Side-chain substitutions in an antibody Fv directed at nucleoid-associated protein NH26_16535

A binder at this site on nucleoid-associated protein NH26_16535, from the Bacteroidota/Chlorobiota group, has to cover nonpolar surface while accommodating the charges around it. Helices present methionine and leucine among acidic and basic residues, and a glycine-rich loop, with exposed backbone, links strands that carry further charges. All structures and outcomes described here come from computation, and none rests on a binding measurement.

Target sequence: MDFSNMFGQLKDVQEKLKAAQEELVNVVAEADAGGGMVRCVANAKKQVIKLEIDPLLCKEEDKEMLQDLVIAAVNKAIAEADQKGQERLMKTTKGMMPNIPGMDFGNLG

Starting Fv: VH: QVQLVQSGAEVKKPGASVKVSCKAFGYTFTKSFIHWVRQAPGQGLEWVGWIYPDSGRTNYAQKFQGRVTMTRDTSISTAYMELSRLRSDDTAVYYCARENLQKWGFDIWGQGTMVTVSS VL: DIQMTQSPSSVSASVGDRVTIACRASESIRNALNWYQQRPGKAPQLLIYAASNLESGVPSRFSGSGSGTDFTLTINSLQPEDFATYYCQQAYNLPATFGGGTKLEIK

This is the structural model for those sequences.
């Protein structure tokens, strides 16, 4: 049994995971609410990059609707970016994970 | 079970008005858009407008501005679309559809209400 | 208003075939495109949202792709229950607008 080869393969996976995690800031998603009245771009590091609000929502009577749409657009963009980020990380480890008891590669945050 | 249930078919004469109802079940009625979409016989889908039930705010396609009124009664989770000064080319199936703010697209549709305008 | 152009307007295919339906927007709508299936006599049903995401319960033989102005719906291994009309819809700006529809007929 070649344990040094197994250890080398595990180290390669860890290095690729680290590089993929560093790139998550560049994994972005767009979402909107109200047919484009509020648009949001977020990244897989849970940062809102851009928020666009239709000026027609900027009336006093529309305050609660504006708040609802902003919350919705932000939450959807963050969720989609997170899904893309997790897919990116899973692709990085596909077919490369050694069978090592007690090692958890699923929580890459 | 999440669903939208619409009022029954209507036959109207030109110049009359029609009011179609759309009752929501199984979700928070006030925090999702209700869209109205119509389909003339053998034709495609045409957006009429939406209402946001929490505020009562509406947005209408320009073609219907001045002839359509969308309202709601939040106490019975029901949306309404009223179309006035009916013409024969308003003959269509009228659908209500939900756009949930936390989801995408029109994910729940009512069964449709046939409105026939004939002399 | 953003105009949506679907092609073809109809297609005949056999069970097991791969079918592709195109949808083009008059200006960029990024990924804000939804696909609906409408079986005869029924309300439309959401099939794909945000260009490429399958709605819950939709068979994996359906897929969507594209961004910007050009989008595609693909049905792999066509089944008899896929006989329906398909509509694209942009969700980028109001008013919401639909493509003219593609009627899929089984040979």
């Amino acid at each position: 049994m070649d344990f040094s080869n197994m250890f080398g393969q595990l180290k390669d996976v860890q290095e690729k995971l680290k590089a993929a995690q560093e790139e998550l800031v560049n994994v972005v998603a767009e979402a909107d609410a109200g047919g484009g009245m509020v648009r949001c771009v977020a990244n897989a590091k849970k940062q809102v990059i851009k928020l666009e609000i239709d000026p027609l929502l900027c009336k006093e009577e529309d305050k609660e609707m504006l708040q609802d749409l902003v919350i919705a657009a932000v939450n959807k963009a963050i969720a989609e970016a997170d899904q893309k980020g997790q897919e990116r990380l899973m692709k990085t480890t596909k077919g490369m994970m050694p069978n090592i008891p007690g090692m958890d590669f699923g929580n890459l945050g | 079970q999440v669903q939208l249930v619409q009022s029954g078919a209507e036959v109207k004469k030109p110049g009359a008005s029609v009011k179609v109802s759309c009752k929501a079940f199984g979700y928070t009625f006030t925090k999702s858009f209700i869209h109205w979409v119509r389909q003339a016989p053998g034709q495609g889908l045409e957006w009429v407008g939406w209402i946001y039930p929490d505020s009562g705010r509406t947005n209408y396609a320009q073609k219907f501005q001045g002839r359509v009124t969308m309202t709601r009664d939040t106490s019975i989770s029901t949306a309404y679309m009223e179309l006035s000064r009916l013409r024969s080319d308003d003959t269509a199936v009228y659908y209500c559809a939900r756009e949930n703010l936390q989801k995408w697209g029109f994910d729940i549709w009512g069964q449709g209400t046939m409105v026939t305008v004939s002399s | 208003d953003i105009q949506m152009t679907q092609s073809p307007s109809s297609v005949s295919a056999s069970v097991g075939d791969r079918v592709t339906i195109a949808c083009r927007a008059s200006e960029s709508i990024r990924n804000a495109l939804n696909w609906y299936q409408q079986r005869p006599g029924k309300a439309p049903q959401l099939l794909i949202y945000a260009a490429s995401n399958l709605e819950s319960g939709v068979p994996s033989r359906f897929s969507g792709s594209g961004s910007g102005t050009d989008f595609t719906l693909t049905i792999n291994s066509l089944q008899p229950e896929d006989f329906a009309t398909y509509y694209c819809q942009q969700a980028y700006n109001l008013p919401a607008t639909f493509g003219g529809g593609t009627k899929l007929e089984i040979k």

Binder residues carry the prefix H: (heavy chain) or L: (light chain), and residues without a prefix belong to the target. Numbering is sequential along each chain and follows no antibody convention. Each variant is made from, and compared with, the working design, meaning the best so far, which is initially the starting Fv.

The variant H:Y52M ranks far worse than the working design. H:Tyr52, in CDR-H2, lies against Met65 and Asp68 on a target helix and hydrogen bonds to Asp68. Methionine keeps some nonpolar bulk but has neither the flat ring nor the hydroxyl. Their absence may explain the result, although the variant cannot be placed reliably on the target.

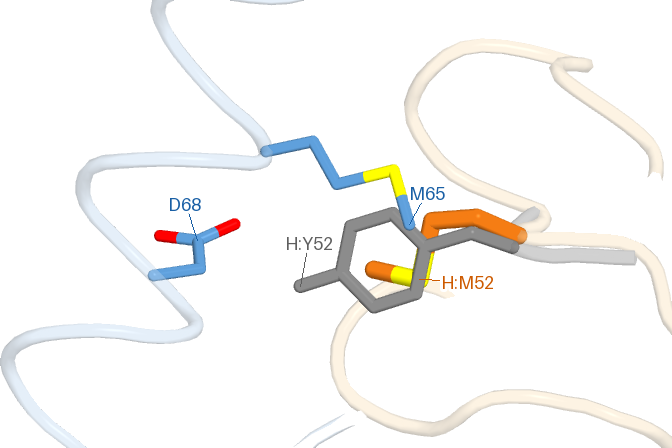
H:Y52M laid onto the earlier design's pose, with the old side chain in gray, the new one in orange, and target Met65 and Asp68 in blue. The close-ups each come from a single predicted structure, whose polar contacts are dashed; only those that persist from model to model count as bonds in the text.

H:K103R gives a predicted gain and enters the working design. Both lysine and arginine at this CDR-H3 position hydrogen bond to Lys76 through the backbone. Charge and contact are the same before and after, so the contacts do not explain the improvement.

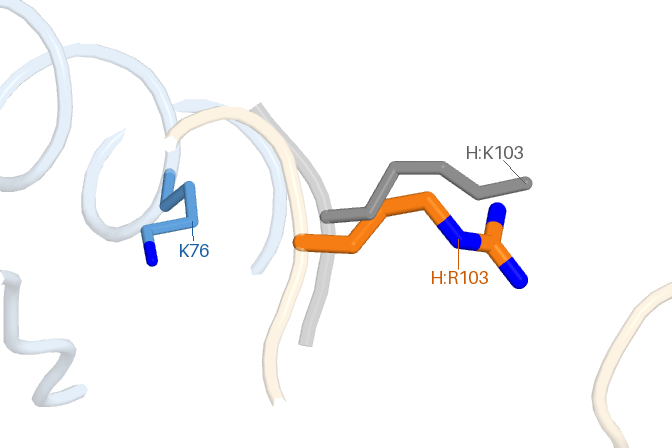
H:K103R beside target Lys76.

With H:W104L, the Fv is expected to be a weaker binder. H:Trp104 in CDR-H3 rests against Ala31 and Lys76 and hydrogen bonds to Asp32, spanning a strand and a helix. Leucine only grazes Asp32 and Lys76, and the neighboring backbone bond from H:Arg103 to Lys76 also disappears. A smaller side chain with no polar group seems to offer nothing in exchange, and tryptophan stays.

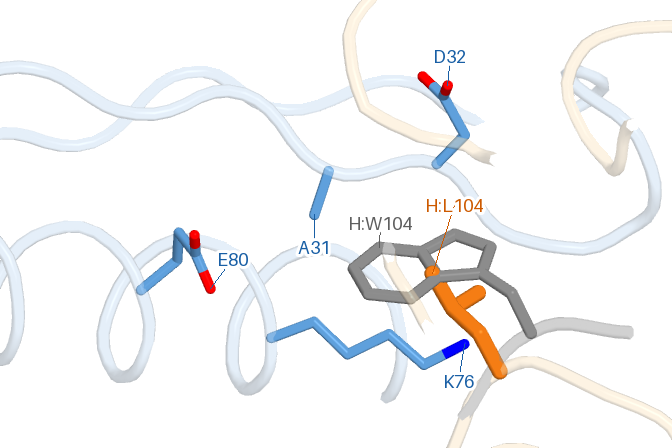
H:W104L with target Ala31, Asp32, Lys76 and Glu80.

Combining H:Y52E/L:Y92I/L:N93T brings a large predicted loss, with no dependable model of the complex. In the working design, the CDR-L3 residues L:Tyr92 and L:Asn93 both engage Arg39, the first by packing and a backbone hydrogen bond, the second by a hydrogen bond. Their β-branched replacements could disturb this arrangement, while glutamate in place of H:Tyr52 would bring negative charge toward Asp68. These effects cannot be separated.

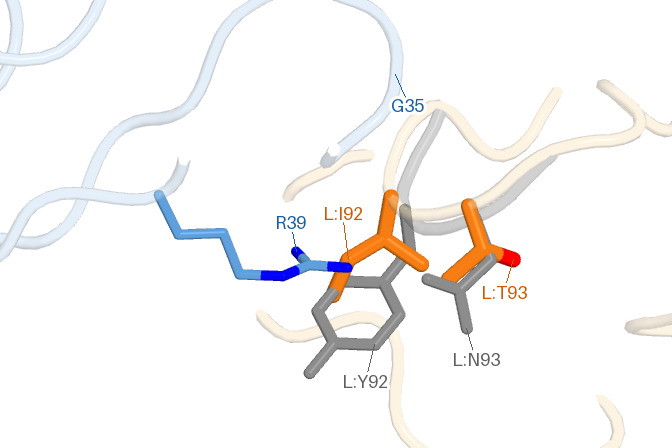
L:Y92I/L:N93T laid onto the earlier design's pose, near target Gly35 and Arg39.

H:R57D ranks far worse. H:Arg57 in CDR-H2 forms a salt bridge with Asp62 and leans on Met65. The variant's binding geometry is uncertain, but aspartate would face Asp62 with a like charge and has much less chain to lay against the methionine.

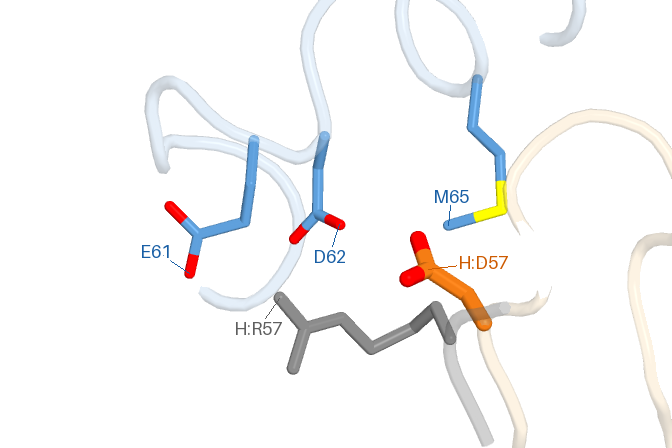
H:R57D with target Glu61, Asp62 and Met65.

The H:F33H variant is expected to be a much weaker binder. H:Phe33 in CDR-H1 sits where the loop residue Gly34 meets the helical Met65 and Leu69. Histidine is also aromatic, but it is smaller and more polar, and is probably costly to bury among such nonpolar neighbors. Its own contacts cannot be assigned with confidence.

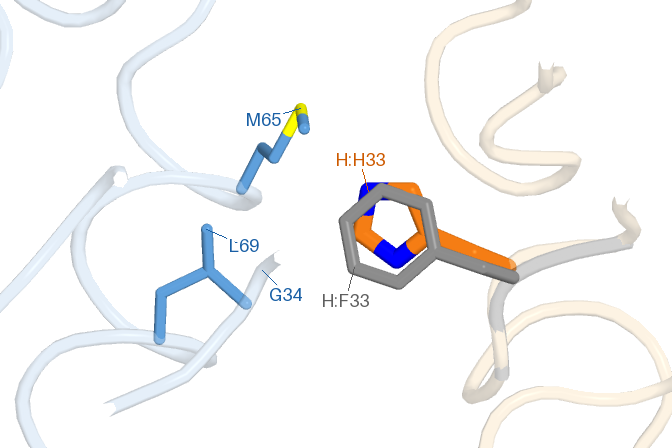
H:F33H laid onto the earlier design's pose, with target Gly34, Met65 and Leu69.

For H:Y52I, the outcome is a large predicted loss, and no trustworthy arrangement on the target emerges. Isoleucine cannot reproduce the hydrogen bond from tyrosine to Asp68, and it would present a branched surface to Met65 in place of a flat one. Together with the methionine result, this suggests that hydrophobicity alone is insufficient here.

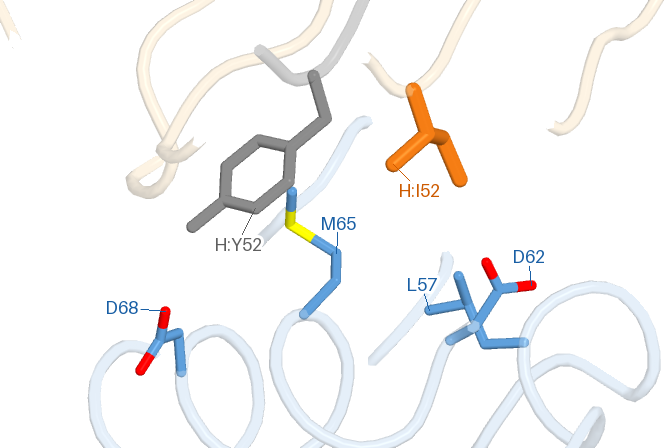
H:Y52I among target Leu57, Asp62, Met65 and Asp68.

H:D54N/H:R57H/H:L101H ranks far worse and leaves the binding mode unresolved. Asparagine would remove the charge that H:Asp54 holds close to Glu64 and Asp68. However, a mostly neutral histidine is unlikely to keep the salt bridge from H:Arg57 to Asp62, and another replaces H:Leu101, which fits against Asp68 and Leu69. Any relief of repulsion appears to be outweighed.

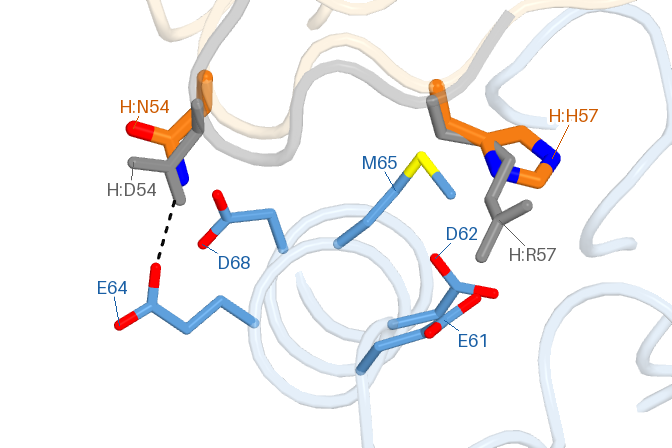
H:D54N/H:R57H with target Glu61, Asp62, Glu64, Met65 and Asp68.

Pairing H:L101Y/L:Y92F is expected to give a much weaker binder, for which the contacts are uncertain. Tyrosine may be too bulky for the place that H:Leu101 occupies against the helix, where its backbone also bonds to Lys76. The light-chain substitution keeps the ring beside Arg39 and looks chemically milder, but neither is tested alone.

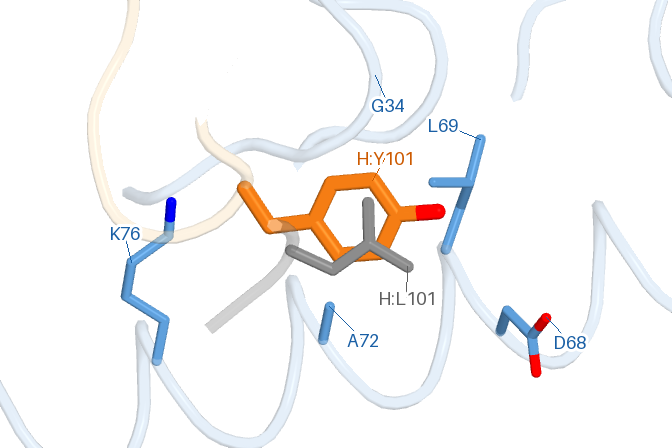
H:L101Y with target Gly34, Asp68, Leu69, Ala72 and Lys76.

H:Y52R/L:Y92L produces a large predicted loss. The substitutions remove the rings that lie against Met65 and Arg39, respectively. Arginine could in principle pair with Asp68, but no well-defined complex supports such a pairing, and the loss may come from either chain.

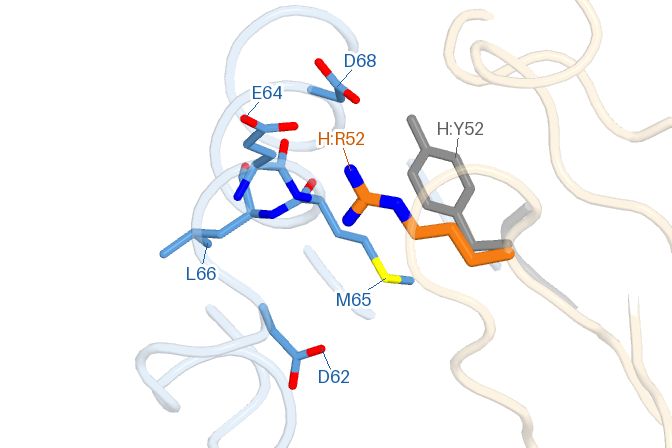
H:Y52R laid onto the earlier design's pose, near target Asp62, Glu64, Met65 and Asp68.

The variant H:Y52I/H:E99L ranks far worse and has no reliable placement. H:Glu99 in CDR-H3 only brushes Gly34 and Gly35 in the working design. Because H:Y52I alone already gives a large predicted loss, this result shows only that the added leucine does not rescue it.

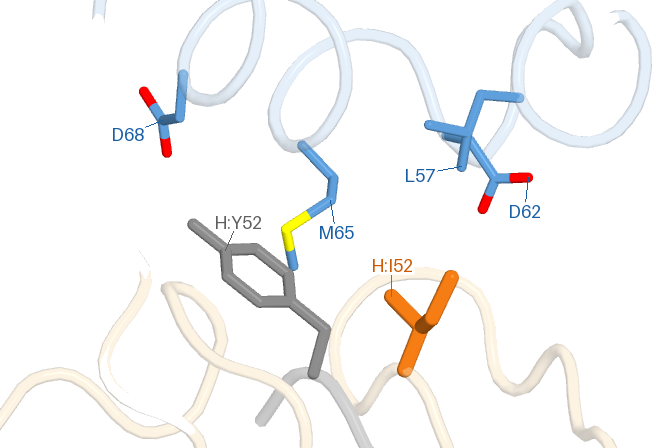
The H:Y52I substitution of this pair, with target Leu57, Asp62, Met65 and Asp68.

With L:N53R/L:A96L, the Fv is expected to be a stronger binder, and both substitutions are carried forward. Neither original residue has a steady contact with the target. L:Arg53 reaches from CDR-L2 to a helix, where it forms a salt bridge with Glu80 and both hydrogen bonds to and lies along Gln83. L:Leu96 in CDR-L3 just reaches Gly35. Elsewhere, H:Ser55 gains packing against Met65, while L:Arg30 loses its packing against Glu30. The long cationic side chain is the likelier contributor, although this variant does not isolate it.

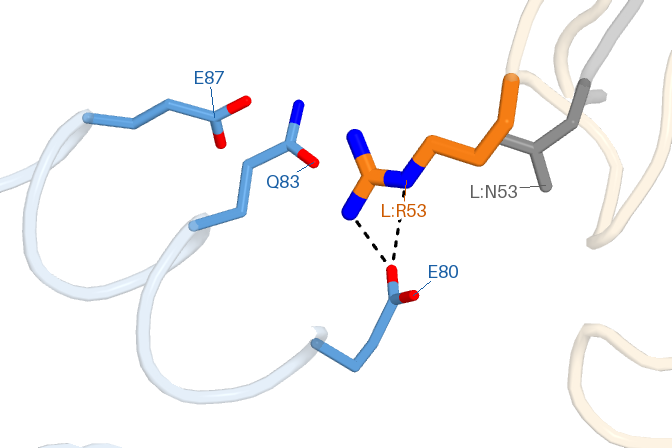
L:N53R with target Glu80, Gln83 and Glu87.

H:W50F/L:Y92R/L:L94I results in a large predicted loss. H:Trp50 in CDR-H2 covers both Met37 and Met65, whereas the smaller phenylalanine reaches only Met37. L:Arg92 gives up the packing and backbone hydrogen bond of tyrosine and sets a positive charge beside Arg39. L:Arg30 regains its packing against Glu30 but also approaches Arg39. L:Ile94 stays against Gly35, as leucine does. The contacts of H:Ser55 with Met65 and of the H:Leu101 backbone with Lys76 lapse, as does the packing of L:Arg53 against Gln83. Repulsion and poorer coverage of Met65 are both plausible causes.

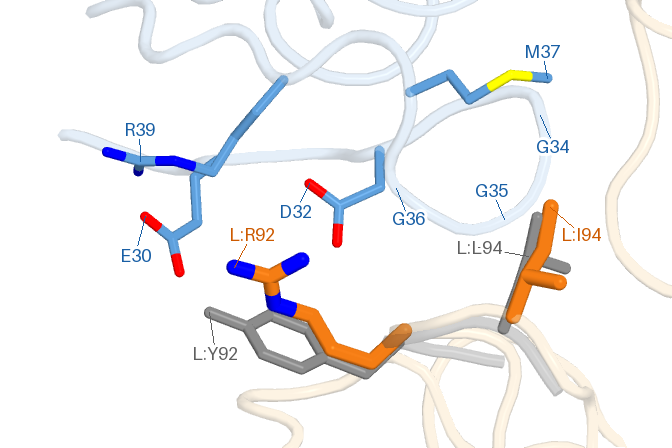
L:Y92R/L:L94I with target Glu30, Asp32, Gly35, Met37 and Arg39.

H:Y52I/H:D54Y/H:R103E ranks far worse, and its orientation on the target is undetermined. The substitutions remove the acidic H:Asp54 from beside Glu64 and Asp68 and reverse the charge of H:Arg103, here only in light contact with Lys76. Losing H:Tyr52 could account for the whole outcome, so little can be concluded about the other positions.

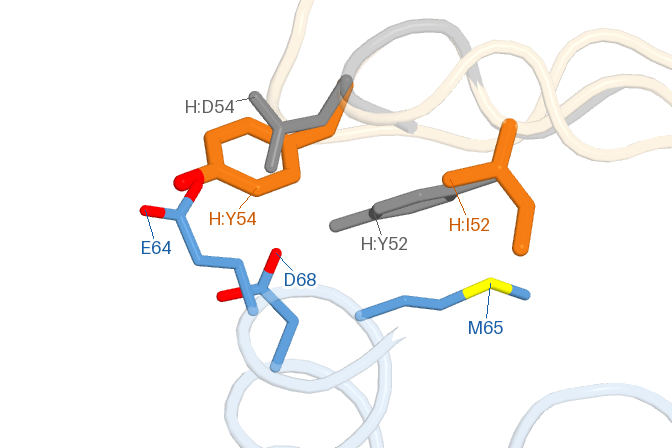
H:Y52I/H:D54Y laid onto the earlier design's pose, with target Glu64, Met65 and Asp68.

L:R53L is expected to make a weaker binder, so arginine is retained. Leucine loses the salt bridge to Glu80 and the hydrogen bond to Gln83, which it now only skims. The packing of H:Ser55 against Met65 goes, and that of L:Arg30 against Glu30 returns. Since L:Leu96 is unchanged, the comparison supports a contribution from arginine itself, probably through its charge and reach.

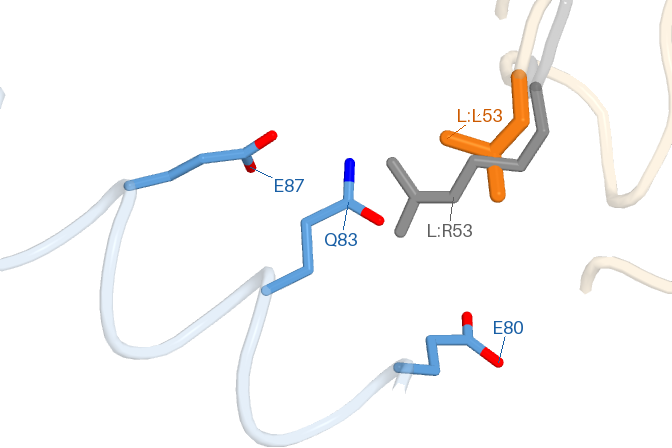
L:R53L with target Glu80, Gln83 and Glu87.

The combination L:R30Y/L:A91H/L:N93R ranks better and becomes the working design. In CDR-L1, L:Tyr30 lies against Glu30 in place of the earlier salt bridge. In CDR-L3, L:His91 hydrogen bonds to Asp32, which alanine scarcely reaches, while L:Arg93 loses the hydrogen bond to Arg39 and makes only marginal contact with it and Gly35. L:Leu94 gains packing against Met37. The new contacts apparently outweigh those surrendered, but no single substitution can take the credit.

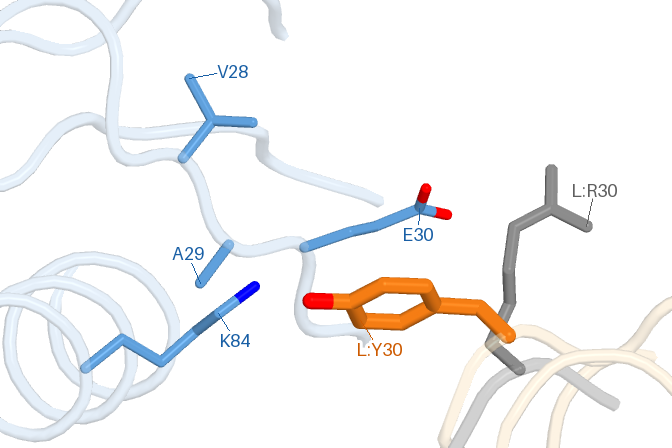
L:R30Y with target Val28, Ala29, Glu30 and Lys84.

H:R103E/H:W104D ranks about the same and is not carried forward. H:Glu103 loses the backbone hydrogen bond to Lys76. H:Asp104 gives up the packing and hydrogen bond of tryptophan and sits near the like charge of Asp32, but forms a salt bridge with Lys76. That pairing may offset the losses, a form of compensation unavailable to leucine at this position.

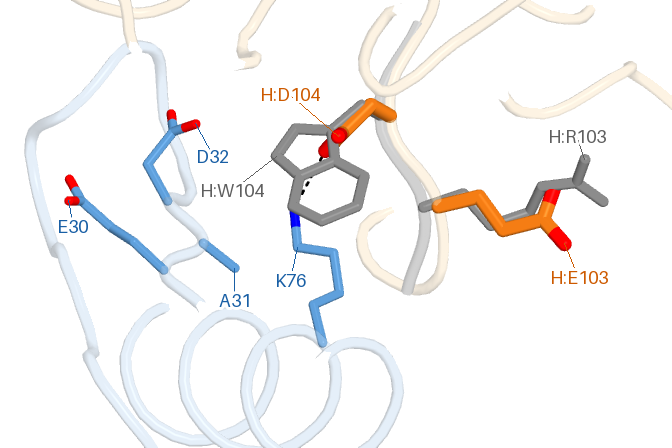
H:R103E/H:W104D with target Glu30, Ala31, Asp32 and Lys76.

H:Y52I, made in the present working design, again gives a large predicted loss and no credible bound model. The added light-chain contacts evidently do not make up for the interactions of tyrosine with Met65 and Asp68.

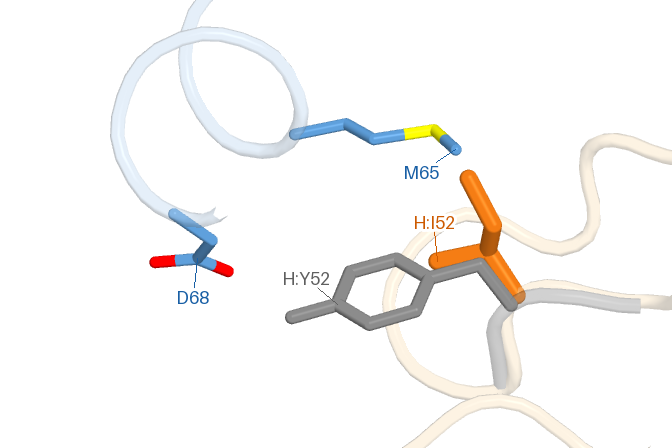
H:Y52I laid onto the earlier design's pose, beside target Met65 and Asp68.

The best design overall carries H:K103R/L:R30Y/L:N53R/L:A91H/L:N93R/L:A96L. It ranks far better than the starting Fv, and its interface is predicted with moderate confidence.

Final Fv: VH: QVQLVQSGAEVKKPGASVKVSCKAFGYTFTKSFIHWVRQAPGQGLEWVGWIYPDSGRTNYAQKFQGRVTMTRDTSISTAYMELSRLRSDDTAVYYCARENLQRWGFDIWGQGTMVTVSS VL: DIQMTQSPSSVSASVGDRVTIACRASESIYNALNWYQQRPGKAPQLLIYAASRLESGVPSRFSGSGSGTDFTLTINSLQPEDFATYYCQQHYRLPLTFGGGTKLEIK

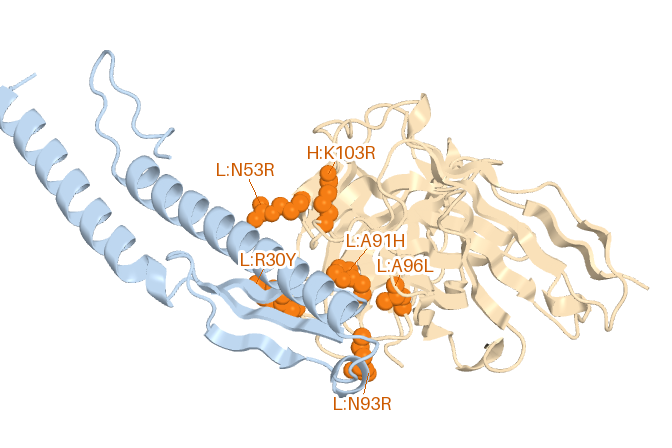
The whole final complex, with the target in pale blue, the binder in pale orange, and side chains that differ from the start as orange spheres.

The predictions favor a binder that surrounds Met65 with the aromatic side chains of H:Phe33, H:Trp50 and H:Tyr52, the last also hydrogen bonding to Asp68. Single substitutions support the phenylalanine and tyrosine, whereas the evidence for H:Trp50, for H:Leu101 against Leu69 and for L:Tyr92 against Arg39 comes from combined changes. Around this core, long basic side chains are favored where they meet carboxylates: H:Arg57 at Asp62, and L:Arg53 at Glu80 and, in the final model, Glu87. H:Lys31 pairs similarly with Asp68 but is untested. Along the strand, the preferred combination puts L:Tyr30 against Glu30 and a hydrogen-bonding L:His91 at Asp32. Position H:104 appears to need a side chain that engages Lys76, either tryptophan by packing or, alongside H:Glu103, aspartate by charge.

The predictions disfavor nonaromatic replacements for H:Tyr52, a polar ring at H:33, an acid at H:57, and leucine at H:104 or L:53. With less certainty, they also argue against placing positive charge at L:92, next to Arg39.